# Sequence changes in a nanobody against a GIY-YIG nuclease family protein

The target is a GIY-YIG nuclease family protein from an Acetobacteraceae bacterium.

Target sequence: MPSSGMGRYYPLTNEEISQAVKVTRPGAYALGHINKGSAFCVDYIGRSDADLADCLKKHAEAKQYPYFKFMCLKSAKAAFEKECNLYHDFKPDGNDKHPEDSKGNTKEKCPRCPKI

Starting nanobody, numbered sequentially along the chain: QVQLVETGGGLVQTGGSLRLSCKASGRTIDDYIMGWFRQAPGKERDFVAKISRLGRYTTYADSVKGRFTISRDNASNMVYLLMNNLKPEDTAVYYCAARDFYYGDLDEPGYVDYWGQGTQVTVSS

All structures and effects described here are predictions, and none rests on a binding measurement.

## Round 1: Lys50 to Arg

Binder Lys50, in CDR2, forms a salt bridge with target Asp96. Changing it to Arg is predicted to destabilize the complex. The variant has no reliable binding geometry. Since the charge is conserved, the broader guanidinium group may fit poorly where the lysine amine sits.

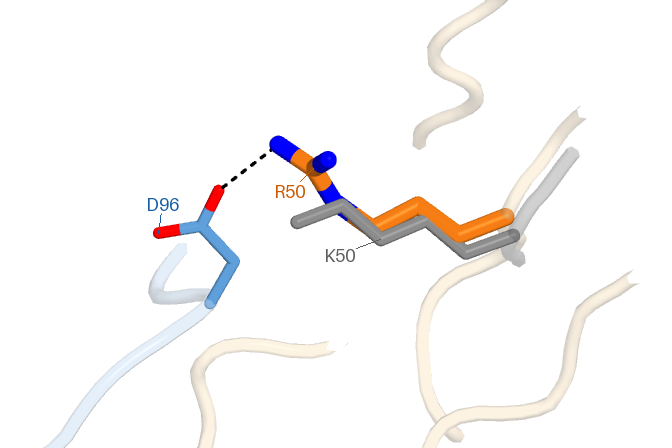
Lys50 to Arg near target Asp96, with the old side chain gray, the new one orange and the target residue blue. In every panel, a dashed line is a polar contact in that particular model; only those that persist from model to model count as bonds in the text.

## Round 2: Arg56 to Thr and Phe101 to Met

Binder Arg56, in CDR2, pairs with target Asp43 and hydrogen-bonds through its backbone to target Asp93. Binder Phe101, in CDR3, lies against target Tyr87, Lys91 and Pro92. Thr and Met at these positions are expected to reduce affinity. Placement becomes uncertain, and loss of either the charge or the aromatic ring could be responsible.

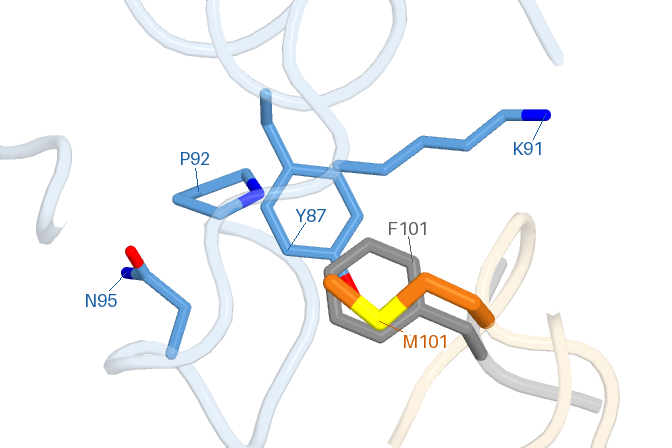
Phe101 to Met among target Tyr87, Lys91, Pro92 and Asn95.

## Round 3: Ser52 to Asn and Leu54 to Tyr

Both CDR2 residues touch and hydrogen-bond to target Asp93, Leu54 using its backbone for the bond. Together, the changes are predicted to destabilize the complex. No dependable arrangement emerges, possibly because the larger side chains crowd the loop around the aspartate.

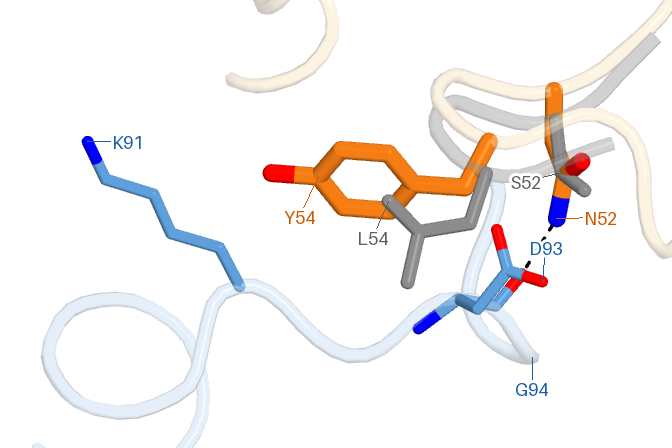
Ser52 to Asn and Leu54 to Tyr beside target Lys91, Asp93 and Gly94.

## Round 4: Ser52 to Gly and Arg56 to Leu

This round replaces two binder residues that hydrogen-bond to target Asp93, one of which, Arg56, also pairs with target Asp43. Reduced affinity is expected. The new contacts cannot be assigned, but Gly lacks a hydroxyl and Leu lacks a charge, so both probably suit this acidic patch less well.

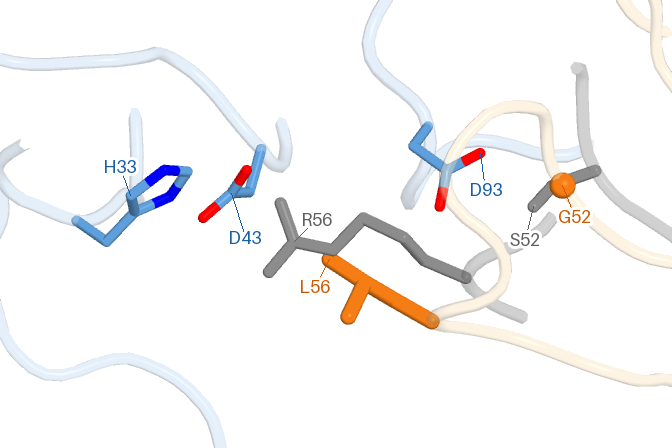
Ser52 to Gly and Arg56 to Leu with target His33, Asp43 and Asp93.

## Round 5: Ser52 to Gly

Binder Ser52, a hydrogen-bond partner of target Asp93, now changes alone. Gly is predicted to destabilize the complex, and the binding mode is unresolved. The serine therefore matters in its own right, probably through its hydroxyl, although Gly may also loosen the loop.

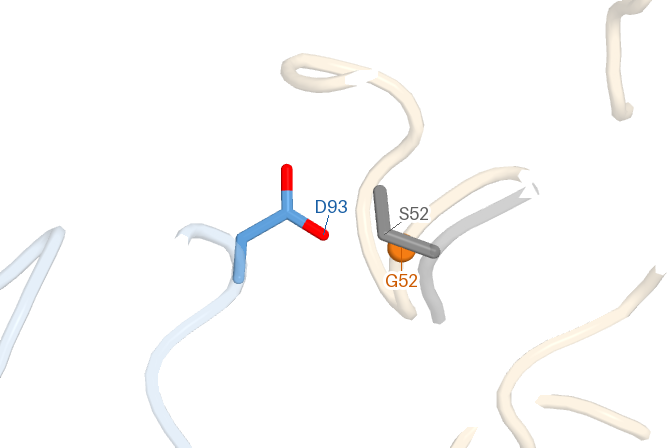
Ser52 to Gly next to target Asp93.

## Round 6: Tyr102 to Asp and Asp107 to Ser

In CDR3, Tyr102 rests against target His88, while Asp107 has no persistent target contact. The pair of changes is expected to enhance affinity, and both enter the parent sequence.

Binder Asp102 stays against target His88, adds a hydrogen bond to it and forms a salt bridge with target Lys91. Binder Asp31 loses its own salt bridge to that lysine, and binder Ile33 loses contact with target Asp96. A carboxylate serving both the histidine and the lysine is the likely benefit, though a contribution from Ser107 cannot be excluded.

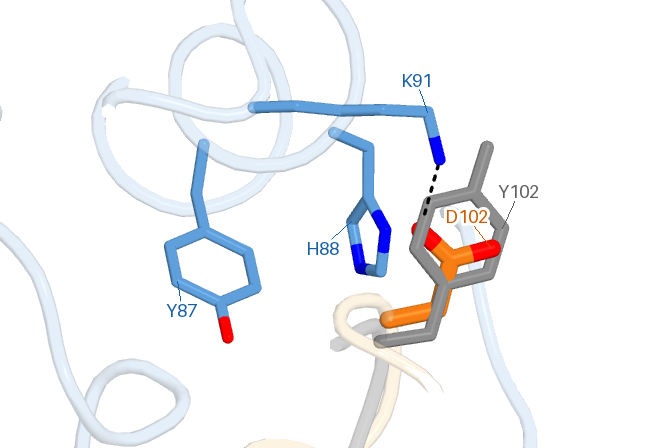
Tyr102 to Asp with target Tyr87, His88 and Lys91.

## Round 7: Tyr103 to Glu

Binder Tyr103, in CDR3, contacts target Cys113 and Lys115. Glu here is predicted to destabilize the complex strongly. The nanobody can no longer be placed reliably. Another carboxylate may be unfavorable in a loop that already carries Asp102, Asp105 and Glu108 and approaches target Asp96.

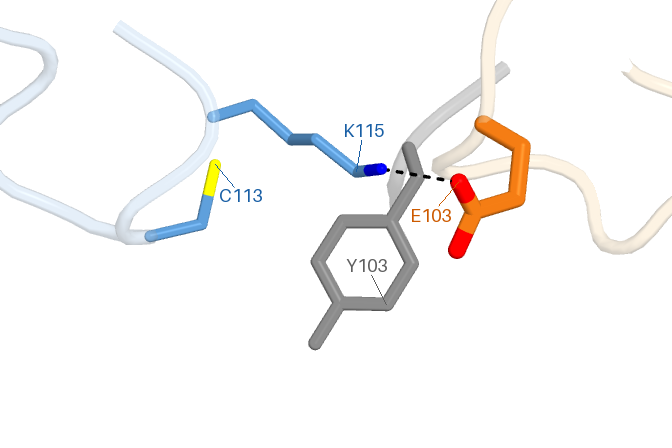
Tyr103 to Glu near target Cys113 and Lys115.

## Round 8: Glu108 to Lys

Binder Glu108, in CDR3, makes no lasting contact with the target. Reversing its charge is expected to enhance affinity greatly, and Lys108 joins the parent sequence.

The lysine has no steady target partner either. Elsewhere, binder Ile33 regains contact with target Asp96, and binder Tyr103 leaves target Lys115. These shifts do not explain so large an effect. Relief of repulsion within the acidic CDR3, or between it and the target's aspartates, is one possibility.

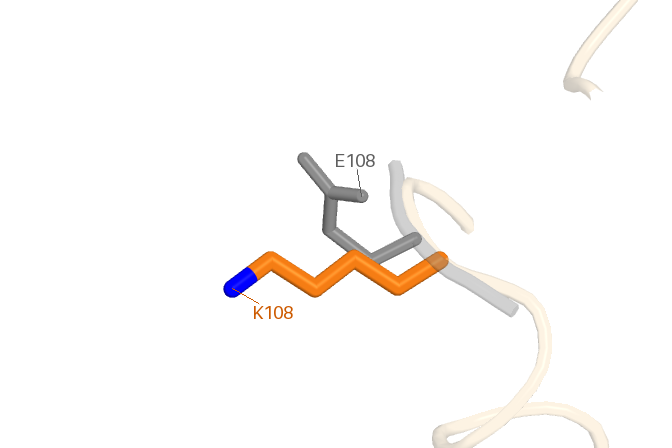
Glu108 to Lys, with no target residue near enough to be drawn.

## Round 9: Tyr103 to Lys

In the current parent sequence, Tyr103 lies against target Pro114 and Ile116. The change to Lys is predicted to stabilize the complex and is carried forward.

Binder Lys103 only grazes target Tyr87 and His98, so direct contacts do not account for the gain. The aromatic ring appears dispensable. The contrast with Glu suggests a preference for positive charge, although the two changes are made in different parent sequences.

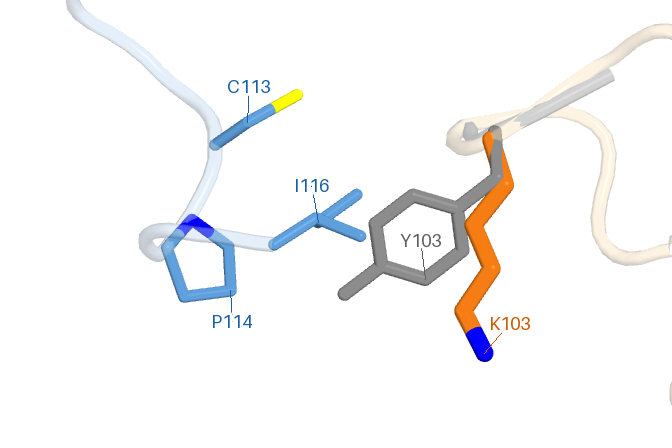
Tyr103 to Lys with target Cys113, Pro114 and Ile116.

## Round 10: Lys50 to Tyr

Binder Lys50 sits against target Asp96 and forms a salt bridge with it. A large reduction in affinity is expected with Tyr. No trustworthy geometry results. Taken with the Arg variant, this suggests that the site needs both a positive charge and a slender side chain.

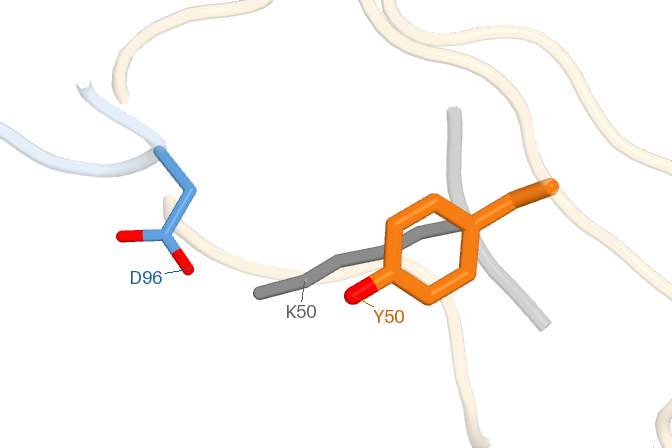
Lys50 to Tyr beside target Asp96.

## Round 11: Asp102 to Met and Asp105 to Glu

Binder Asp102 bonds with target His88 and Lys91. Binder Asp105 shares a backbone-to-backbone hydrogen bond with target Asp96 and touches target Lys97. Changing both is predicted to destabilize the complex markedly.

Met102 merely touches target Lys91, while Glu105 keeps the backbone bond but leaves target Lys97. Binder Ile33, Ser52 and Phe101 also lose some packing. The missing polar bonds at position 102 are a plausible cause, but neither change is tested alone.

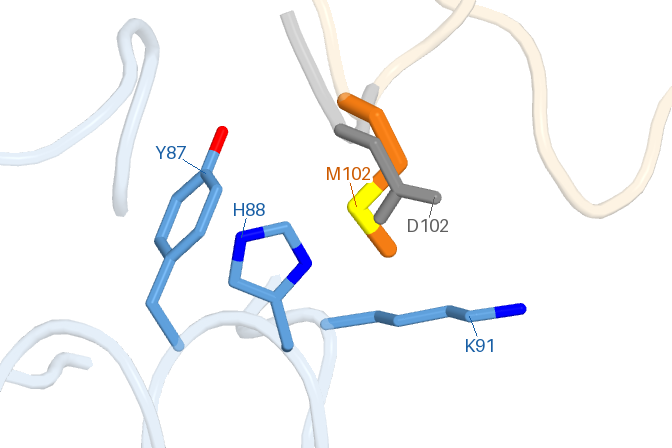
Asp102 to Met with target Tyr87, His88 and Lys91.

## Round 12: Phe101 to Val

Binder Phe101 nestles among target Tyr87, Lys91, Pro92 and Asn95, with a backbone hydrogen bond to Tyr87. Val is expected to reduce affinity sharply.

The backbone bond survives, but packing shrinks to target Lys91 alone. Binder Asp105 comes close to the like-charged target Asp96, and binder Ile33 and Arg56 lose packing contacts. The short, branched side chain probably cannot span the surface that the ring covers.

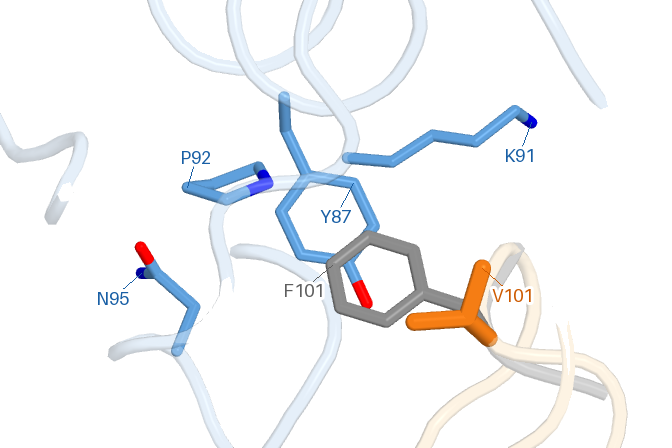
Phe101 to Val among target Tyr87, Lys91, Pro92 and Asn95.

## Round 13: Arg53 to Asp and Arg56 to Asn

Binder Arg53 lies along target Lys91 and hydrogen-bonds to that residue's backbone, while its own backbone bonds to target Asp93. Binder Arg56 now forms salt bridges with target Asp43 and Asp93. Strong destabilization of the complex is predicted for these changes. The new interface is undefined, but removing two positive charges and adding a negative one likely sets CDR2 against the acidic patch.

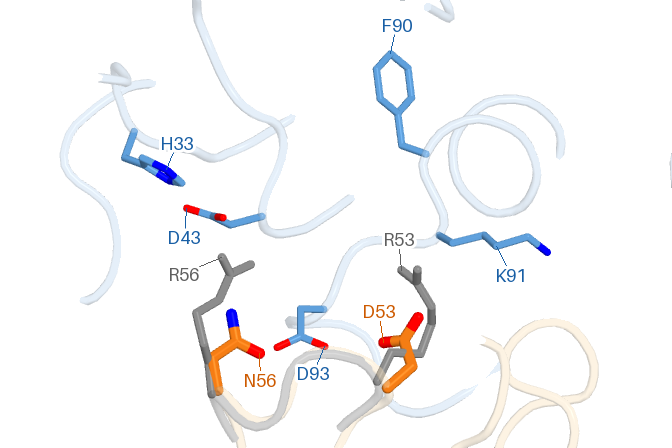
Arg53 to Asp and Arg56 to Asn, laid onto the parent's pose, with target Asp43, Lys91 and Asp93.

## Round 14: Ser52 to Ala and Leu106 to Gly

Binder Ser52 hydrogen-bonds to target Asp93, whereas Leu106 in CDR3 only brushes target Asp96. Shortening both is expected to reduce affinity greatly. No clear binding mode remains. Loss of the hydroxyl fits the other Ser52 variants, though added flexibility from Gly106 may contribute.

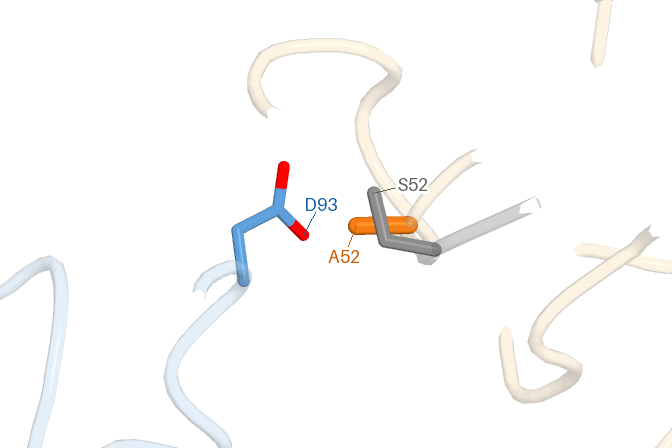
Ser52 to Ala next to target Asp93.

## Round 15: Arg53 to Gln and Phe101 to Val

Binder Arg53 and Phe101 both contact target Lys91, from CDR2 and CDR3 respectively. The combined change is predicted to destabilize the complex severely, and the variant's placement is uncertain. Val101 alone already carries a large penalty, so the effect of Gln53 cannot be judged.

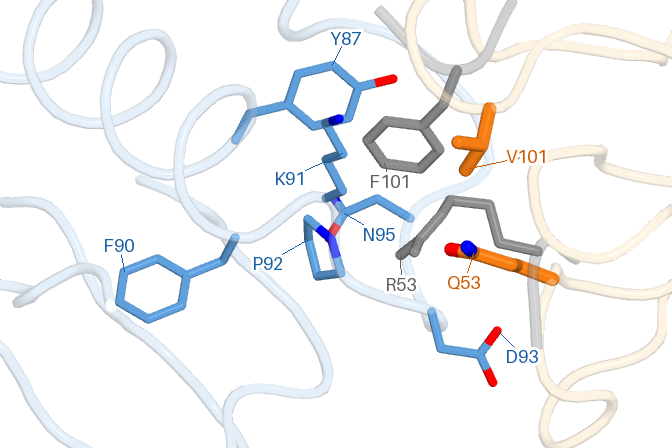
Arg53 to Gln and Phe101 to Val around target Tyr87, Lys91, Pro92 and Asp93.

## Round 16: Tyr57 to Ser

Binder Tyr57, in CDR2, hydrogen-bonds to target Tyr65 and covers target Asp93 and Gly94. With Ser, affinity is expected to be reduced. The small residue scarcely reaches target Asp93. Binder Arg56 also loses its salt bridge to that aspartate, and binder Phe101 leaves target Asn95, suggesting that the tyrosine helps seat the wider interface.

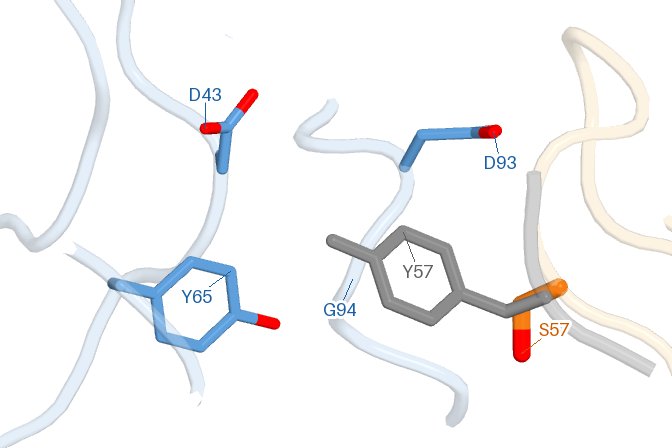
Tyr57 to Ser with target Asp43, Tyr65, Asp93 and Gly94.

## Round 17: Phe101 to Ser and Gly104 to Gln

Binder Phe101 contacts target Tyr87, Lys91, Pro92 and Asn95, and nearby Gly104 in CDR3 lightly touches target Tyr87, Asp96, Lys97 and His98. These changes are predicted to destabilize the complex substantially. The resulting contacts are unresolved. Loss of the ring, crowding at position 104 or both could explain the effect.

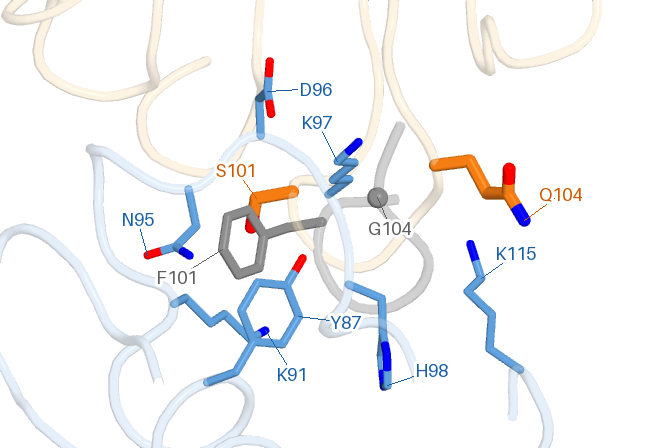
Phe101 to Ser and Gly104 to Gln near target Tyr87, Lys91, Asn95, Asp96 and His98.

## Round 18: Gly104 to Ile

Binder Gly104, which skims target Tyr87 and the target loop from Asp96 to His98, changes alone. Ile is expected to cause a large reduction in affinity.

It makes only glancing contact with target His98 and Lys115. Binder Asp31 leaves target Lys91, Arg56 loses its salt bridge to target Asp93, and Tyr57 loses its hydrogen bond to target Tyr65. These distant losses suggest that bulk here shifts the whole nanobody.

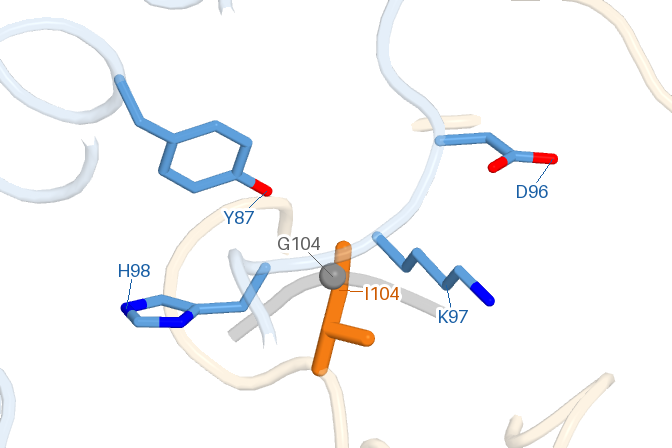
Gly104 to Ile with target Tyr87, Asp96, Lys97 and His98.

## Combined changes: Tyr102 to Asp, Tyr103 to Lys, Asp107 to Ser and Glu108 to Lys

The best design is the parent sequence established in round 9. Its changes, all in CDR3, are together expected to enhance affinity greatly over the starting nanobody, and its interface is predicted with confidence.

Final sequence: QVQLVETGGGLVQTGGSLRLSCKASGRTIDDYIMGWFRQAPGKERDFVAKISRLGRYTTYADSVKGRFTISRDNASNMVYLLMNNLKPEDTAVYYCAARDFDKGDLSKPGYVDYWGQGTQVTVSS

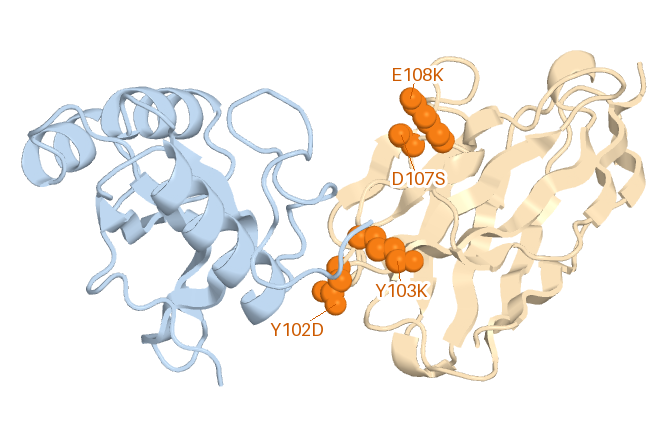
The final complex, with the target pale blue, the binder pale orange and the side chains that differ from the start as orange spheres.

## What the predictions favor

The modelled interface centers on the target stretch from Tyr87 to Lys97. In CDR2, the predictions favor Lys50 opposite target Asp96, a small hydroxyl-bearing Ser52 at target Asp93, and Tyr57 reaching target Tyr65. Arg53 and Arg56 also appear worth keeping for their bonds to the target's Lys91 backbone and aspartates, although neither is changed alone.

In CDR3, they favor aromatic Phe101 against target Tyr87, Lys91 and Pro92, and the minimal Gly104. Asp102 suits target His88 and Lys91, with the caveat that its evidence comes from paired changes. Lys is favored at binder positions 103 and 108 despite little direct contact.

The changes predicted to be worth avoiding are bulkier residues at binder positions 50 and 104, smaller ones at 57 and 101, loss of the Ser52 hydroxyl, an acidic residue at 103, and removal of positive charge from CDR2.